# Substitutions in a nanobody against a DNA-entry nuclease

The target is a DNA-entry nuclease from Heyndrickxia oleronia, possibly a single domain of it.

Target sequence: MEEQVVYDKLGRMKYNPEFHENHNKPYTTKEIAYICKNFKVMPIKTLALSVGRTENAVRYLVDRLKRDDLFDFYLKHEL

Starting nanobody (both chains are numbered sequentially): QVQLVESGGGLVRTGGSLRLSCAASGSISGSLVFKWYRQAPGLQREWIATINPEGITYYASSVEGRFTGSRENEETVYLYLNNLEPEDTAVYYCEVFLIGRVEYYWGQGTQVTVSS

Backbone model:
Amino acid sequence: MEEQVVYDKLGRMKYNPEFHENHNKPYTTKEIAYICKNFKVMPIKTLALSVGRTENAVRYLVDRLKRDDLFDFYLKHEL
Amino acid sequence: QVQLVESGGGLVRTGGSLRLSCAASGSISGSLVFKWYRQAPGLQREWIATINPEGITYYASSVEGRFTGSRENEETVYLYLNNLEPEDTAVYYCEVFLIGRVEYYWGQGTQVTVSS
Repeated sequence: MEEQVVYDKLGRMKYNPEFHENHNKPYTTKEIAYICKNFKVMPIKTLALSVGRTENAVRYLVDRLKRDDLFDFYLKHEL
Repeated sequence: QVQLVESGGGLVRTGGSLRLSCAASGSISGSLVFKWYRQAPGLQREWIATINPEGITYYASSVEGRFTGSRENEETVYLYLNNLEPEDTAVYYCEVFLIGRVEYYWGQGTQVTVSS
């Protein structure tokens, strides 16, 4: 039986193990740097799928990094 | 799975100094941001300092110049409280942000009481 894809009210895919293999796994430093470097130049849906996480998880991470003045820190981090 | 323990509070006279410490333990991996807050009787909890993973510190204007944050190591930070005034009386709390898990933990707090 194929797993049904579910979306929230904003059209964001809810957790689905077929697309989100890294869901709830800790982020690595390289992964966070990759996310920050691409956040402004890659569509968020594409970025989230490329790291195997939901769009909401990636948005939350970026929001927290910006709140704590860490976005630029990771943007400049060497991969 | 992560525990925070604050210590170093106590009773001190106006003009005195204290050193608070905050130690994180448990299942810790990745970088940590530490923050210090305080809550005086009848008031809302107030942010007073942040210590980022590199040890760079930021302060609220109410404590700038009197309080100094420092990072002992990746899991332990200090807050030096100098030139204490009665209005600094509060319970002081440490918060840690586990960046990789996007999780926050709080300690139980340590009481600082400044007498005139």

All structures and effects on binding described here are computed predictions, not measurements.

1. The starting design is the incumbent, meaning the best so far, and its S29, in CDR1, has no steady contact with the target. Is there a predicted binding penalty from S29F? None, and no bonus either. The new ring rests against the target's P26, but this contact apparently adds too little to matter. The incumbent stays.

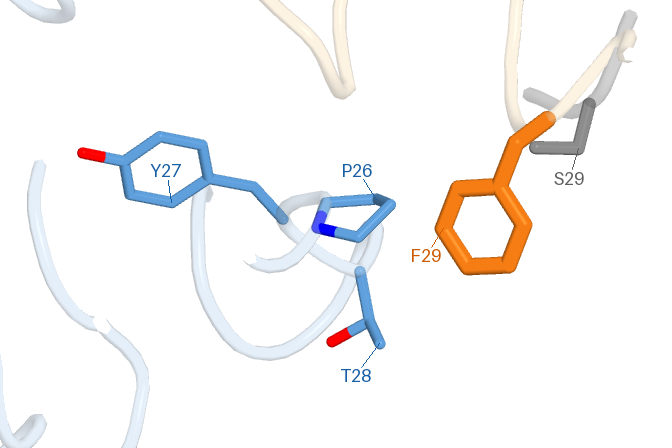
S29F is shown near the target's P26, Y27 and T28, with the old side chain in gray, the new one in orange and target residues in blue. Only one of the repeated predictions is pictured each time, with dashes for its possible hydrogen bonds; some don't hold up in repeat predictions, and the text doesn't count them.

2. In the binder's CDR3, R101 lies against the target's P26, and Y104 against its R64. Does predicted binding go up, go down or stay flat with R101A and Y104W together? Down, so neither is kept. The candidate has no reliable modelled pose. Alanine may offer P26 too little surface, or tryptophan may be awkwardly large beside R64, but the two effects cannot be separated.

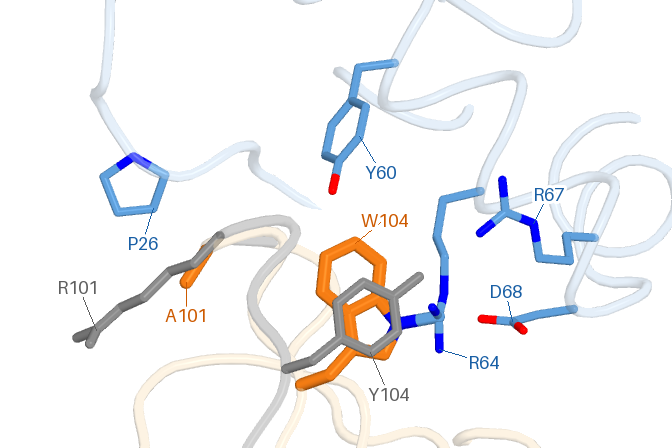
R101A and Y104W are shown with the target's P26, Y60, R64, R67 and D68.

3. The binder's E54, in CDR2, leans on the target's helical F73. Does E54D reduce predicted affinity? Yes, it seems to, and the incumbent stands. The candidate cannot be placed on the target with confidence. Aspartate keeps the charge but has one methylene fewer, so it plausibly gives the aromatic ring less nonpolar surface to lie against.

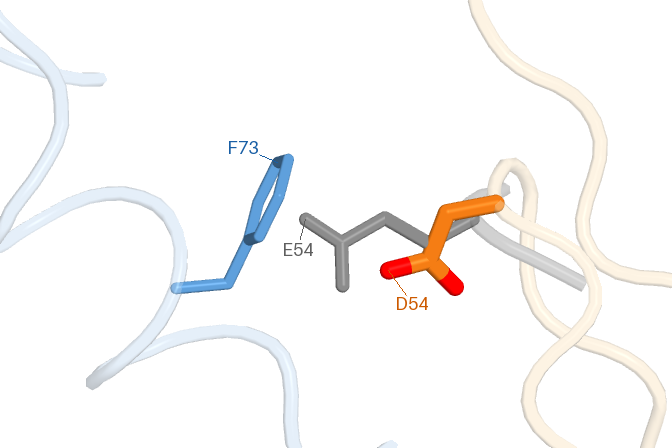
E54D, overlaid on the incumbent's pose, is shown beside the target's F73.

4. G100, in the binder's CDR3, forms a backbone-to-backbone hydrogen bond with Y27 in a target loop. What is the likely effect of G100N? A predicted gain in binding, which makes this candidate the incumbent. Asparagine preserves that bond and adds two, one to the backbone of Y27 and one to the target's T29. Its amide can both donate and accept hydrogen bonds, which probably suits these polar partners.

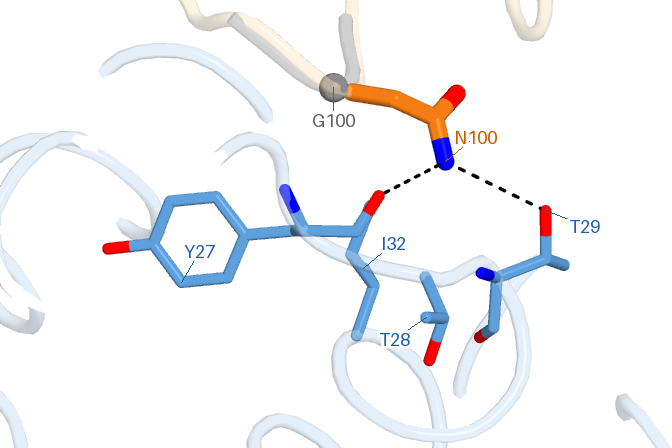
G100N is shown with the target's Y27, T28, T29 and I32.

5. The binder's R101 still sits against the target's P26. Does R101L carry a penalty in predicted binding? It does, and arginine stays. Leucine also lies against P26, so the contacts do not explain the loss.

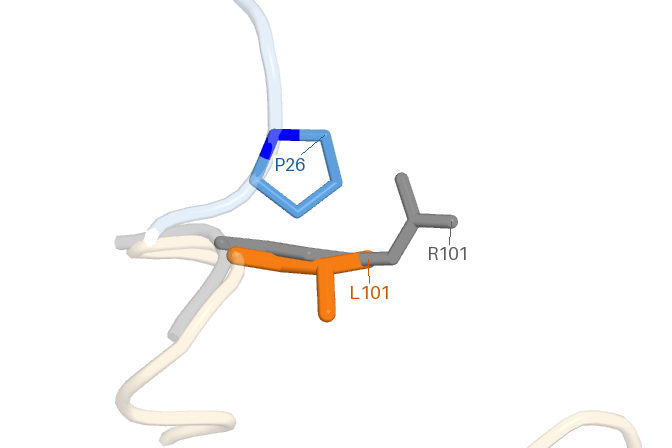
R101L is shown beside the target's P26.

6. The binder's K35 forms a salt bridge with the target's D68, while its Y104 rests on the target's R64. Up, down or flat: where do K35G and Y104F take predicted binding? Sharply down, and both are discarded. No dependable pose emerges. Glycine cannot form the salt bridge, whereas phenylalanine retains the ring and lacks only a hydroxyl. That makes K35G the stronger suspect, although neither is tested alone.

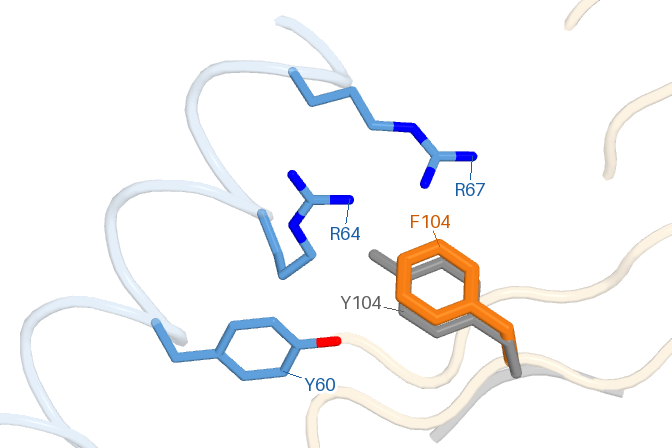
Y104F, overlaid on the incumbent's pose, is shown with the target's Y60, R64 and R67.

7. The binder's N100 hydrogen-bonds to the target's T29 and Y27 backbone. Does N100D lower the expected affinity? Yes, by a large margin, so asparagine remains. The modelled pose becomes uncertain. Aspartate has nearly the same shape, but it cannot donate a side-chain hydrogen bond and may press a negative charge toward a backbone carbonyl. Missing bonds alone seem an insufficient explanation, since the design with glycine here has a defined pose.

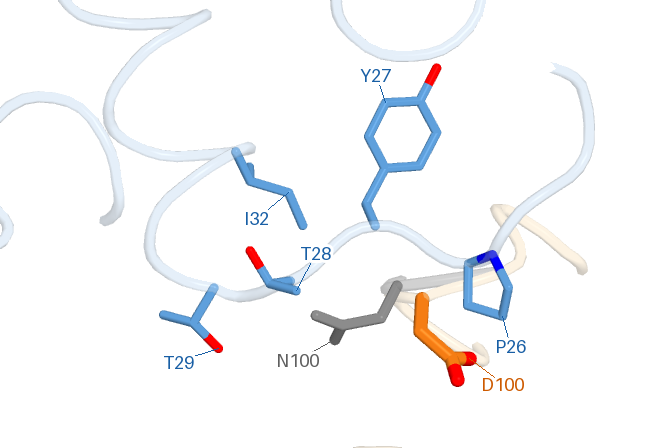
N100D is shown with the target's P26, Y27, T28, T29 and I32.

8. N52, in the binder's CDR2, makes no consistent contact with the target. What is N52F likely to do? It brings a large predicted loss in binding and is dropped. There is no trustworthy pose from which to read a cause. A bulky ring might crowd the interface or disturb the loop that presents the binder's P53 and E54 to the target.

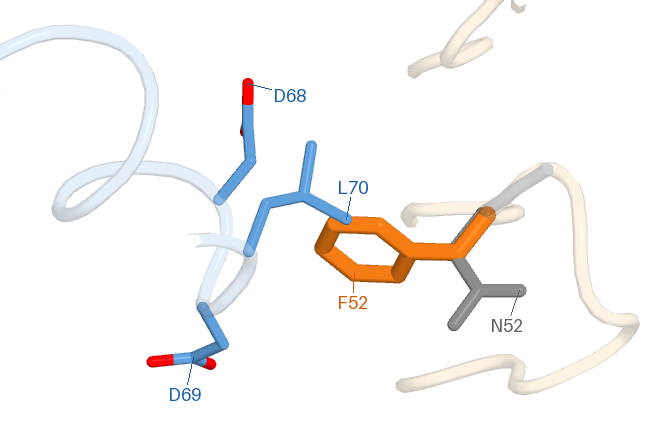
N52F, overlaid on the incumbent's pose, is shown with the target's D68, D69 and L70.

9. The binder's S31, in CDR1, only grazes the target's Y74, and its Y104 lies on the target's R64. Is any binding penalty predicted for S31D with Y104F? None; the pair is a bonus and gives a new incumbent. D31 hydrogen-bonds to Y74, a natural pairing of carboxylate and tyrosine hydroxyl, and F104 maintains the contact with R64. The new bond may explain the gain, but the credit belongs to the pair. Since Y104F is tolerated here, suspicion of K35G in candidate 6 grows.

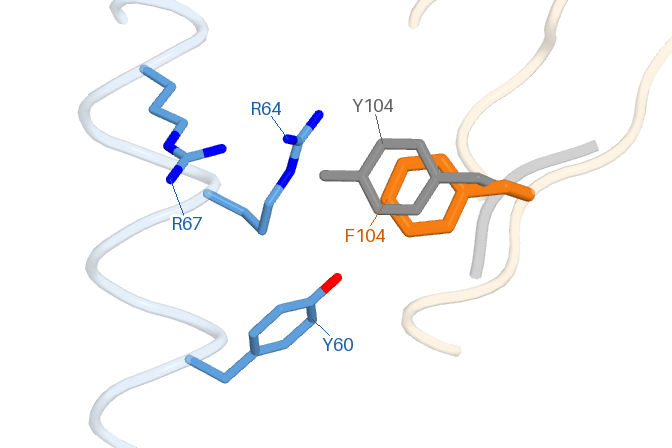
Y104F is shown with the target's Y60, R64 and R67.

10. V33, also in the binder's CDR1, has only slight contact with the target's L70. Does V33N send predicted binding up, send it down or leave it flat? Up, and N33 joins N100, D31 and F104 in the incumbent. N33 settles against L70, as the binder's F97 now does too. The binder's D31 gains a hydrogen bond to the target's T29, and its K35 is no longer close to the like charge of the target's R64. Asparagine is an unusual partner for leucine, so the benefit may come from this wider adjustment in fit.

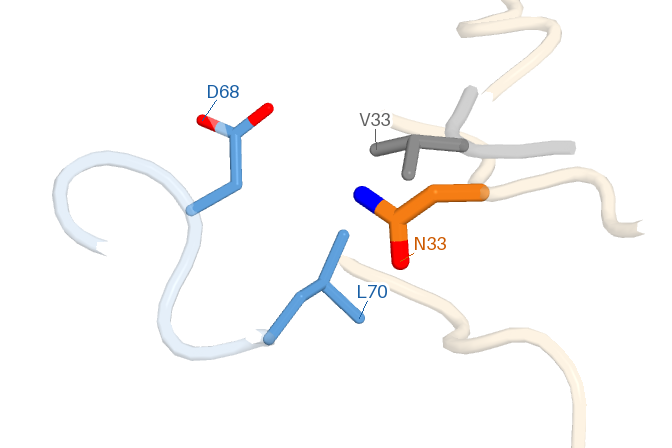
V33N is shown with the target's D68 and L70.

11. The binder's D31 now hydrogen-bonds to both T29 and Y74 of the target. Does D31P weaken predicted affinity? Yes, and aspartate is retained. Proline merely brushes those two residues, and the binder's N100 loses its own bond to T29 while coming to rest against the target's Y27. The loss of this small polar network is the likely cause, though proline may also constrain CDR1.

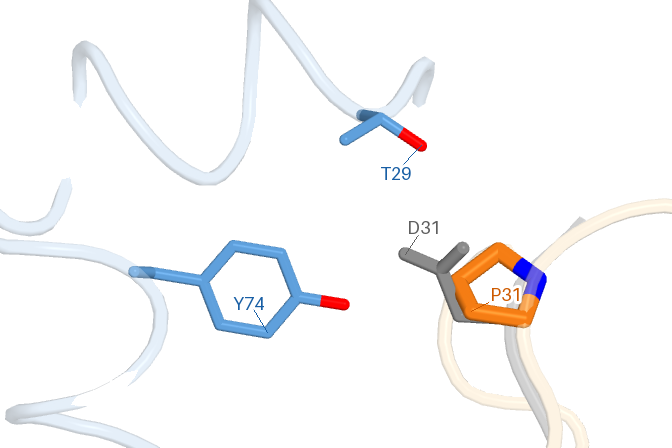
D31P is shown with the target's T29 and Y74.

12. The binder's N100 bonds to the target's Y27 and T29, and its R101 contacts the target's P26. What is the likely effect of N100L with R101L? No real change in predicted binding, so the incumbent holds. L100 keeps the backbone-to-backbone bond and trades the side-chain hydrogen bonds for packing against the target's Y27 and T28, which may be an even exchange. L101 still meets P26. The penalty R101L carries in candidate 5 is not apparent, perhaps because the surrounding residues differ.

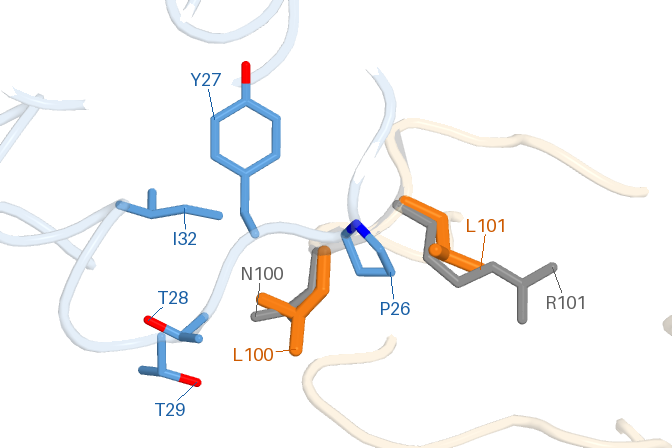
N100L and R101L are shown with the target's P26, Y27, T28, T29 and I32.

13. The incumbent still has R101 against the target's P26. Is there a predicted binding cost to R101Y? No cost and no benefit, so it is not adopted. Tyrosine takes over the contact with P26. Aromatic rings often sit well on proline, and the result suggests that a positive charge is not essential here.

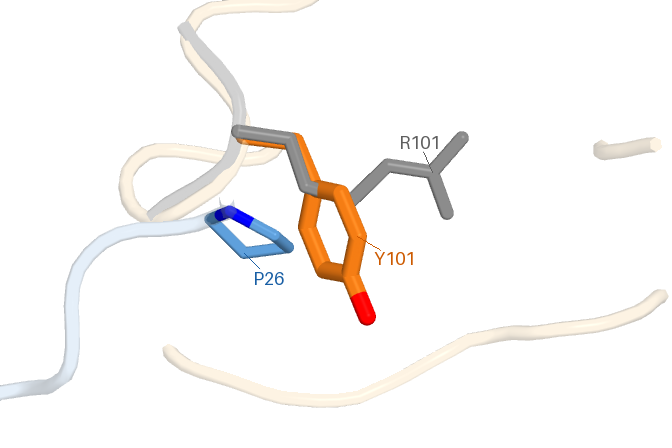
R101Y is shown beside the target's P26.

14. The binder's N52 now lightly touches the target's L70, and its N100 bonds to the target's Y27 and T29. Is predicted binding up, down or flat after N52F and N100L? Far down, leaving the incumbent in place. F52 presses against the target's D69 and L70, and L100 against its Y27 and T28, with the backbone bond intact. However, the binder's D31 loses both hydrogen bonds and its P53 leaves L70. Given candidate 8, the likelier culprit is F52, whose new contacts may displace more valuable ones.

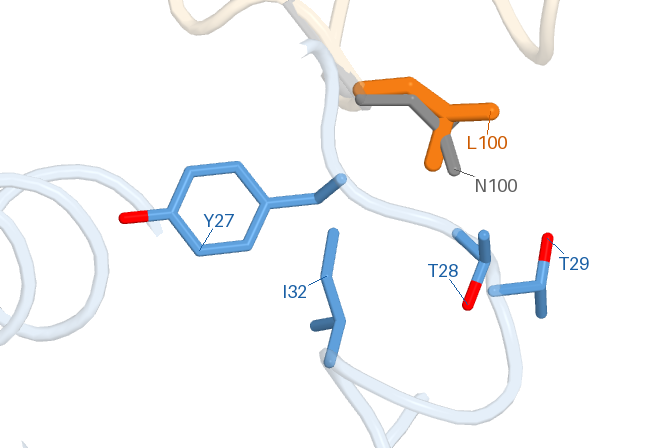
N100L is shown with the target's Y27, T28, T29 and I32.

15. The binder's D31 bonds to the target's T29 and Y74, while its P53, in CDR2, lies against the target's L70 and F73. Do D31P and P53L together reduce the expected affinity? They do, and neither is carried forward. P31 only skims Y74, and L53 keeps F73 but loses L70. The binder's N100 again gives up its bond to T29 and rests on the target's Y27. D31P is already unfavorable alone, so the effect of P53L remains unclear.

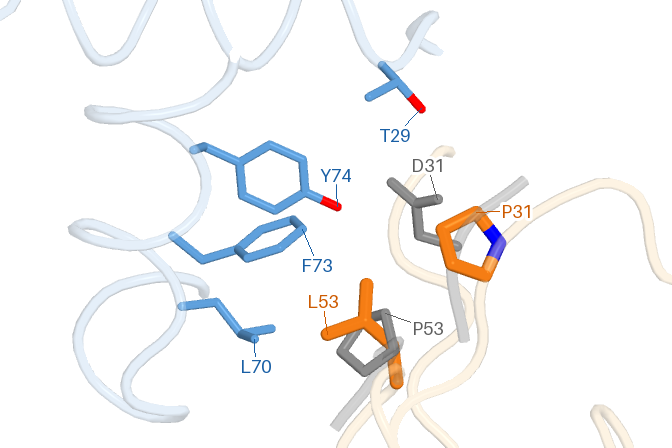
D31P and P53L are shown with the target's T29, L70, F73 and Y74.

16. The binder's E54 rests on the target's F73. What is the likely result of reversing its charge with E54K? Little change in predicted binding, and glutamate stays. Lysine lies against F73 as well. Both side chains have a hydrocarbon stem, which probably matters more to this contact than the sign of the charge at the tip.

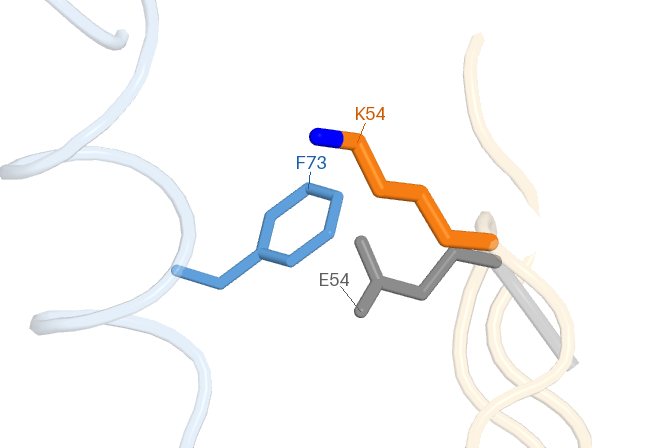
E54K is shown beside the target's F73.

17. The side chain of the binder's N100 bonds to the target's T29 and Y27 backbone. Is a binding penalty predicted for N100L on its own? None, nor any bonus, so the incumbent is unchanged. Leucine keeps the backbone-to-backbone bond and nestles against the target's Y27 and T28, apparently making up for the lost polar contacts. This isolates N52F as the damaging addition in candidate 14.

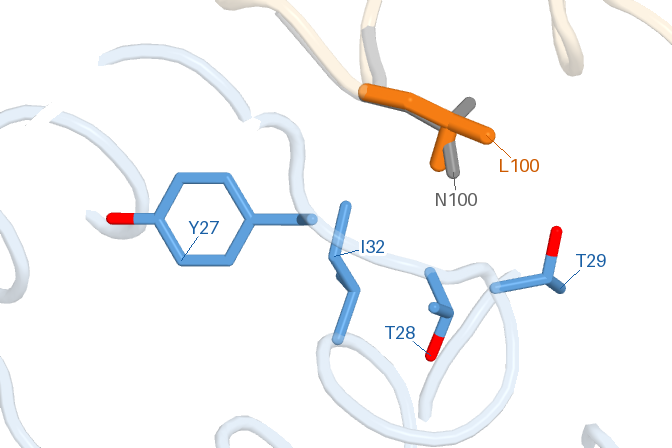
The single substitution N100L is shown with the target's Y27, T28, T29 and I32.

18. The binder's E54 has the target's F73 as its partner. Up, down or flat: what does E54I do to predicted binding? Flat, and the incumbent remains. Isoleucine preserves the contact without any charge. Together with the glutamate, lysine and aspartate results, this suggests that F73 needs enough nonpolar surface, but that a fully hydrophobic side chain earns nothing extra.

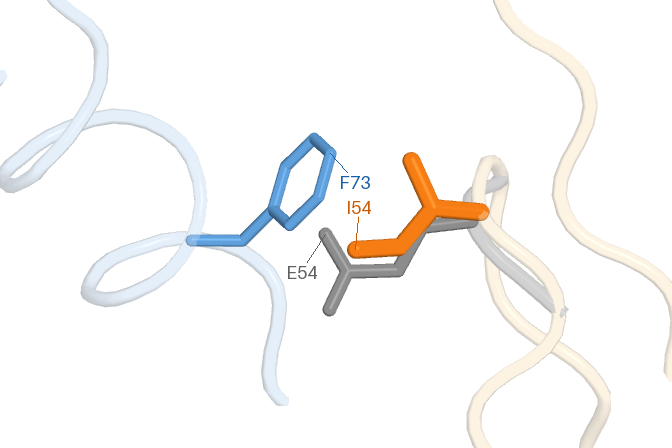
E54I is shown beside the target's F73.

19. The binder's K35 lies against the target's D68 and forms a salt bridge with it, and its I99, in CDR3, sits against the target's L70 and Y74. Do K35H and I99D reduce predicted affinity? Yes, severely, and both are rejected. No convincing pose is found. Histidine is shorter than lysine and mostly uncharged at neutral pH, while aspartate brings a charge to a hydrophobic contact. Either or both could account for the loss.

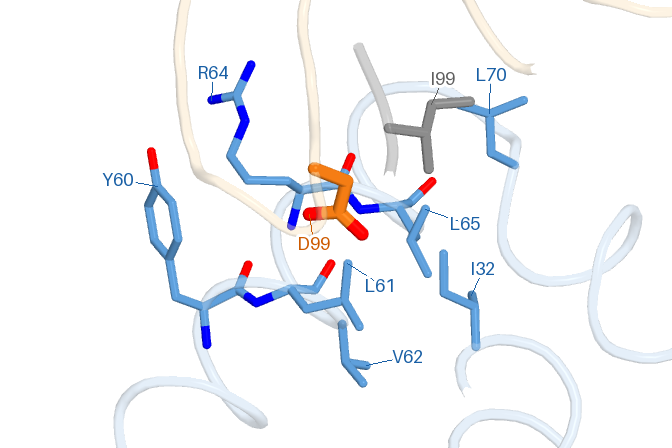
I99D, overlaid on the incumbent's pose, is shown with the target's I32, Y60, L61, V62, R64, L65 and L70.

The best design overall is candidate 10, which carries S31D, V33N, G100N and Y104F. It is predicted to bind far better than the starting nanobody, and its interface is modelled with confidence.

Final sequence: QVQLVESGGGLVRTGGSLRLSCAASGSISGDLNFKWYRQAPGLQREWIATINPEGITYYASSVEGRFTGSRENEETVYLYLNNLEPEDTAVYYCEVFLINRVEFYWGQGTQVTVSS

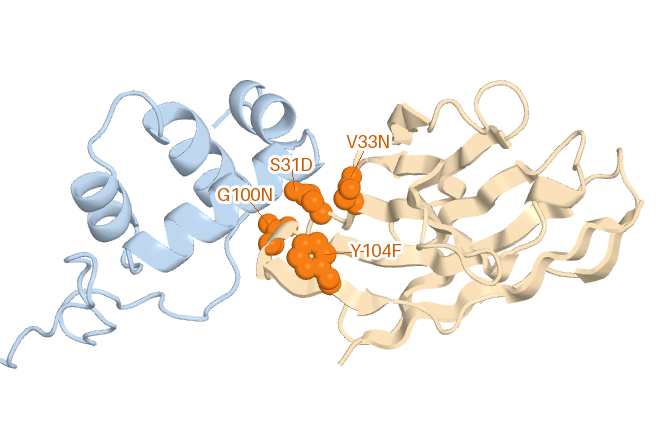
The final complex is shown with the target in pale blue, the binder in pale orange and the side chains that differ from the start as orange spheres.

The predictions favor a binder that covers the target's helical L70, F73 and Y74 with a close fit. N33, P53, F97 and I99 of the binder all meet L70, with I99 also reaching Y74 and P53 reaching F73. Binder position 54 seems to need some hydrocarbon surface for F73, which glutamate, lysine and isoleucine supply about equally well. The rings of the binder's F97 and F104 lie against the target's R64, and its V102 contacts the target's Y27 and Y60.

Among polar contacts, the predictions favor aspartate at binder position 31, bonding to the target's T29 and Y74, and probably lysine at 35, pairing with the target's D68. Binder position 100 holds the target's Y27 backbone to backbone and does well with a neutral side chain, either asparagine for hydrogen bonds or leucine for packing. At 101, arginine or tyrosine serves against the target's P26, while leucine gives mixed results.

The substitutions to avoid, on these predictions, are phenylalanine at binder position 52, aspartate at 54 or 100, and proline at 31. Replacing K35, putting a charge at 99, shrinking 101 to alanine and enlarging 104 to tryptophan also look risky, although each is seen only in combination.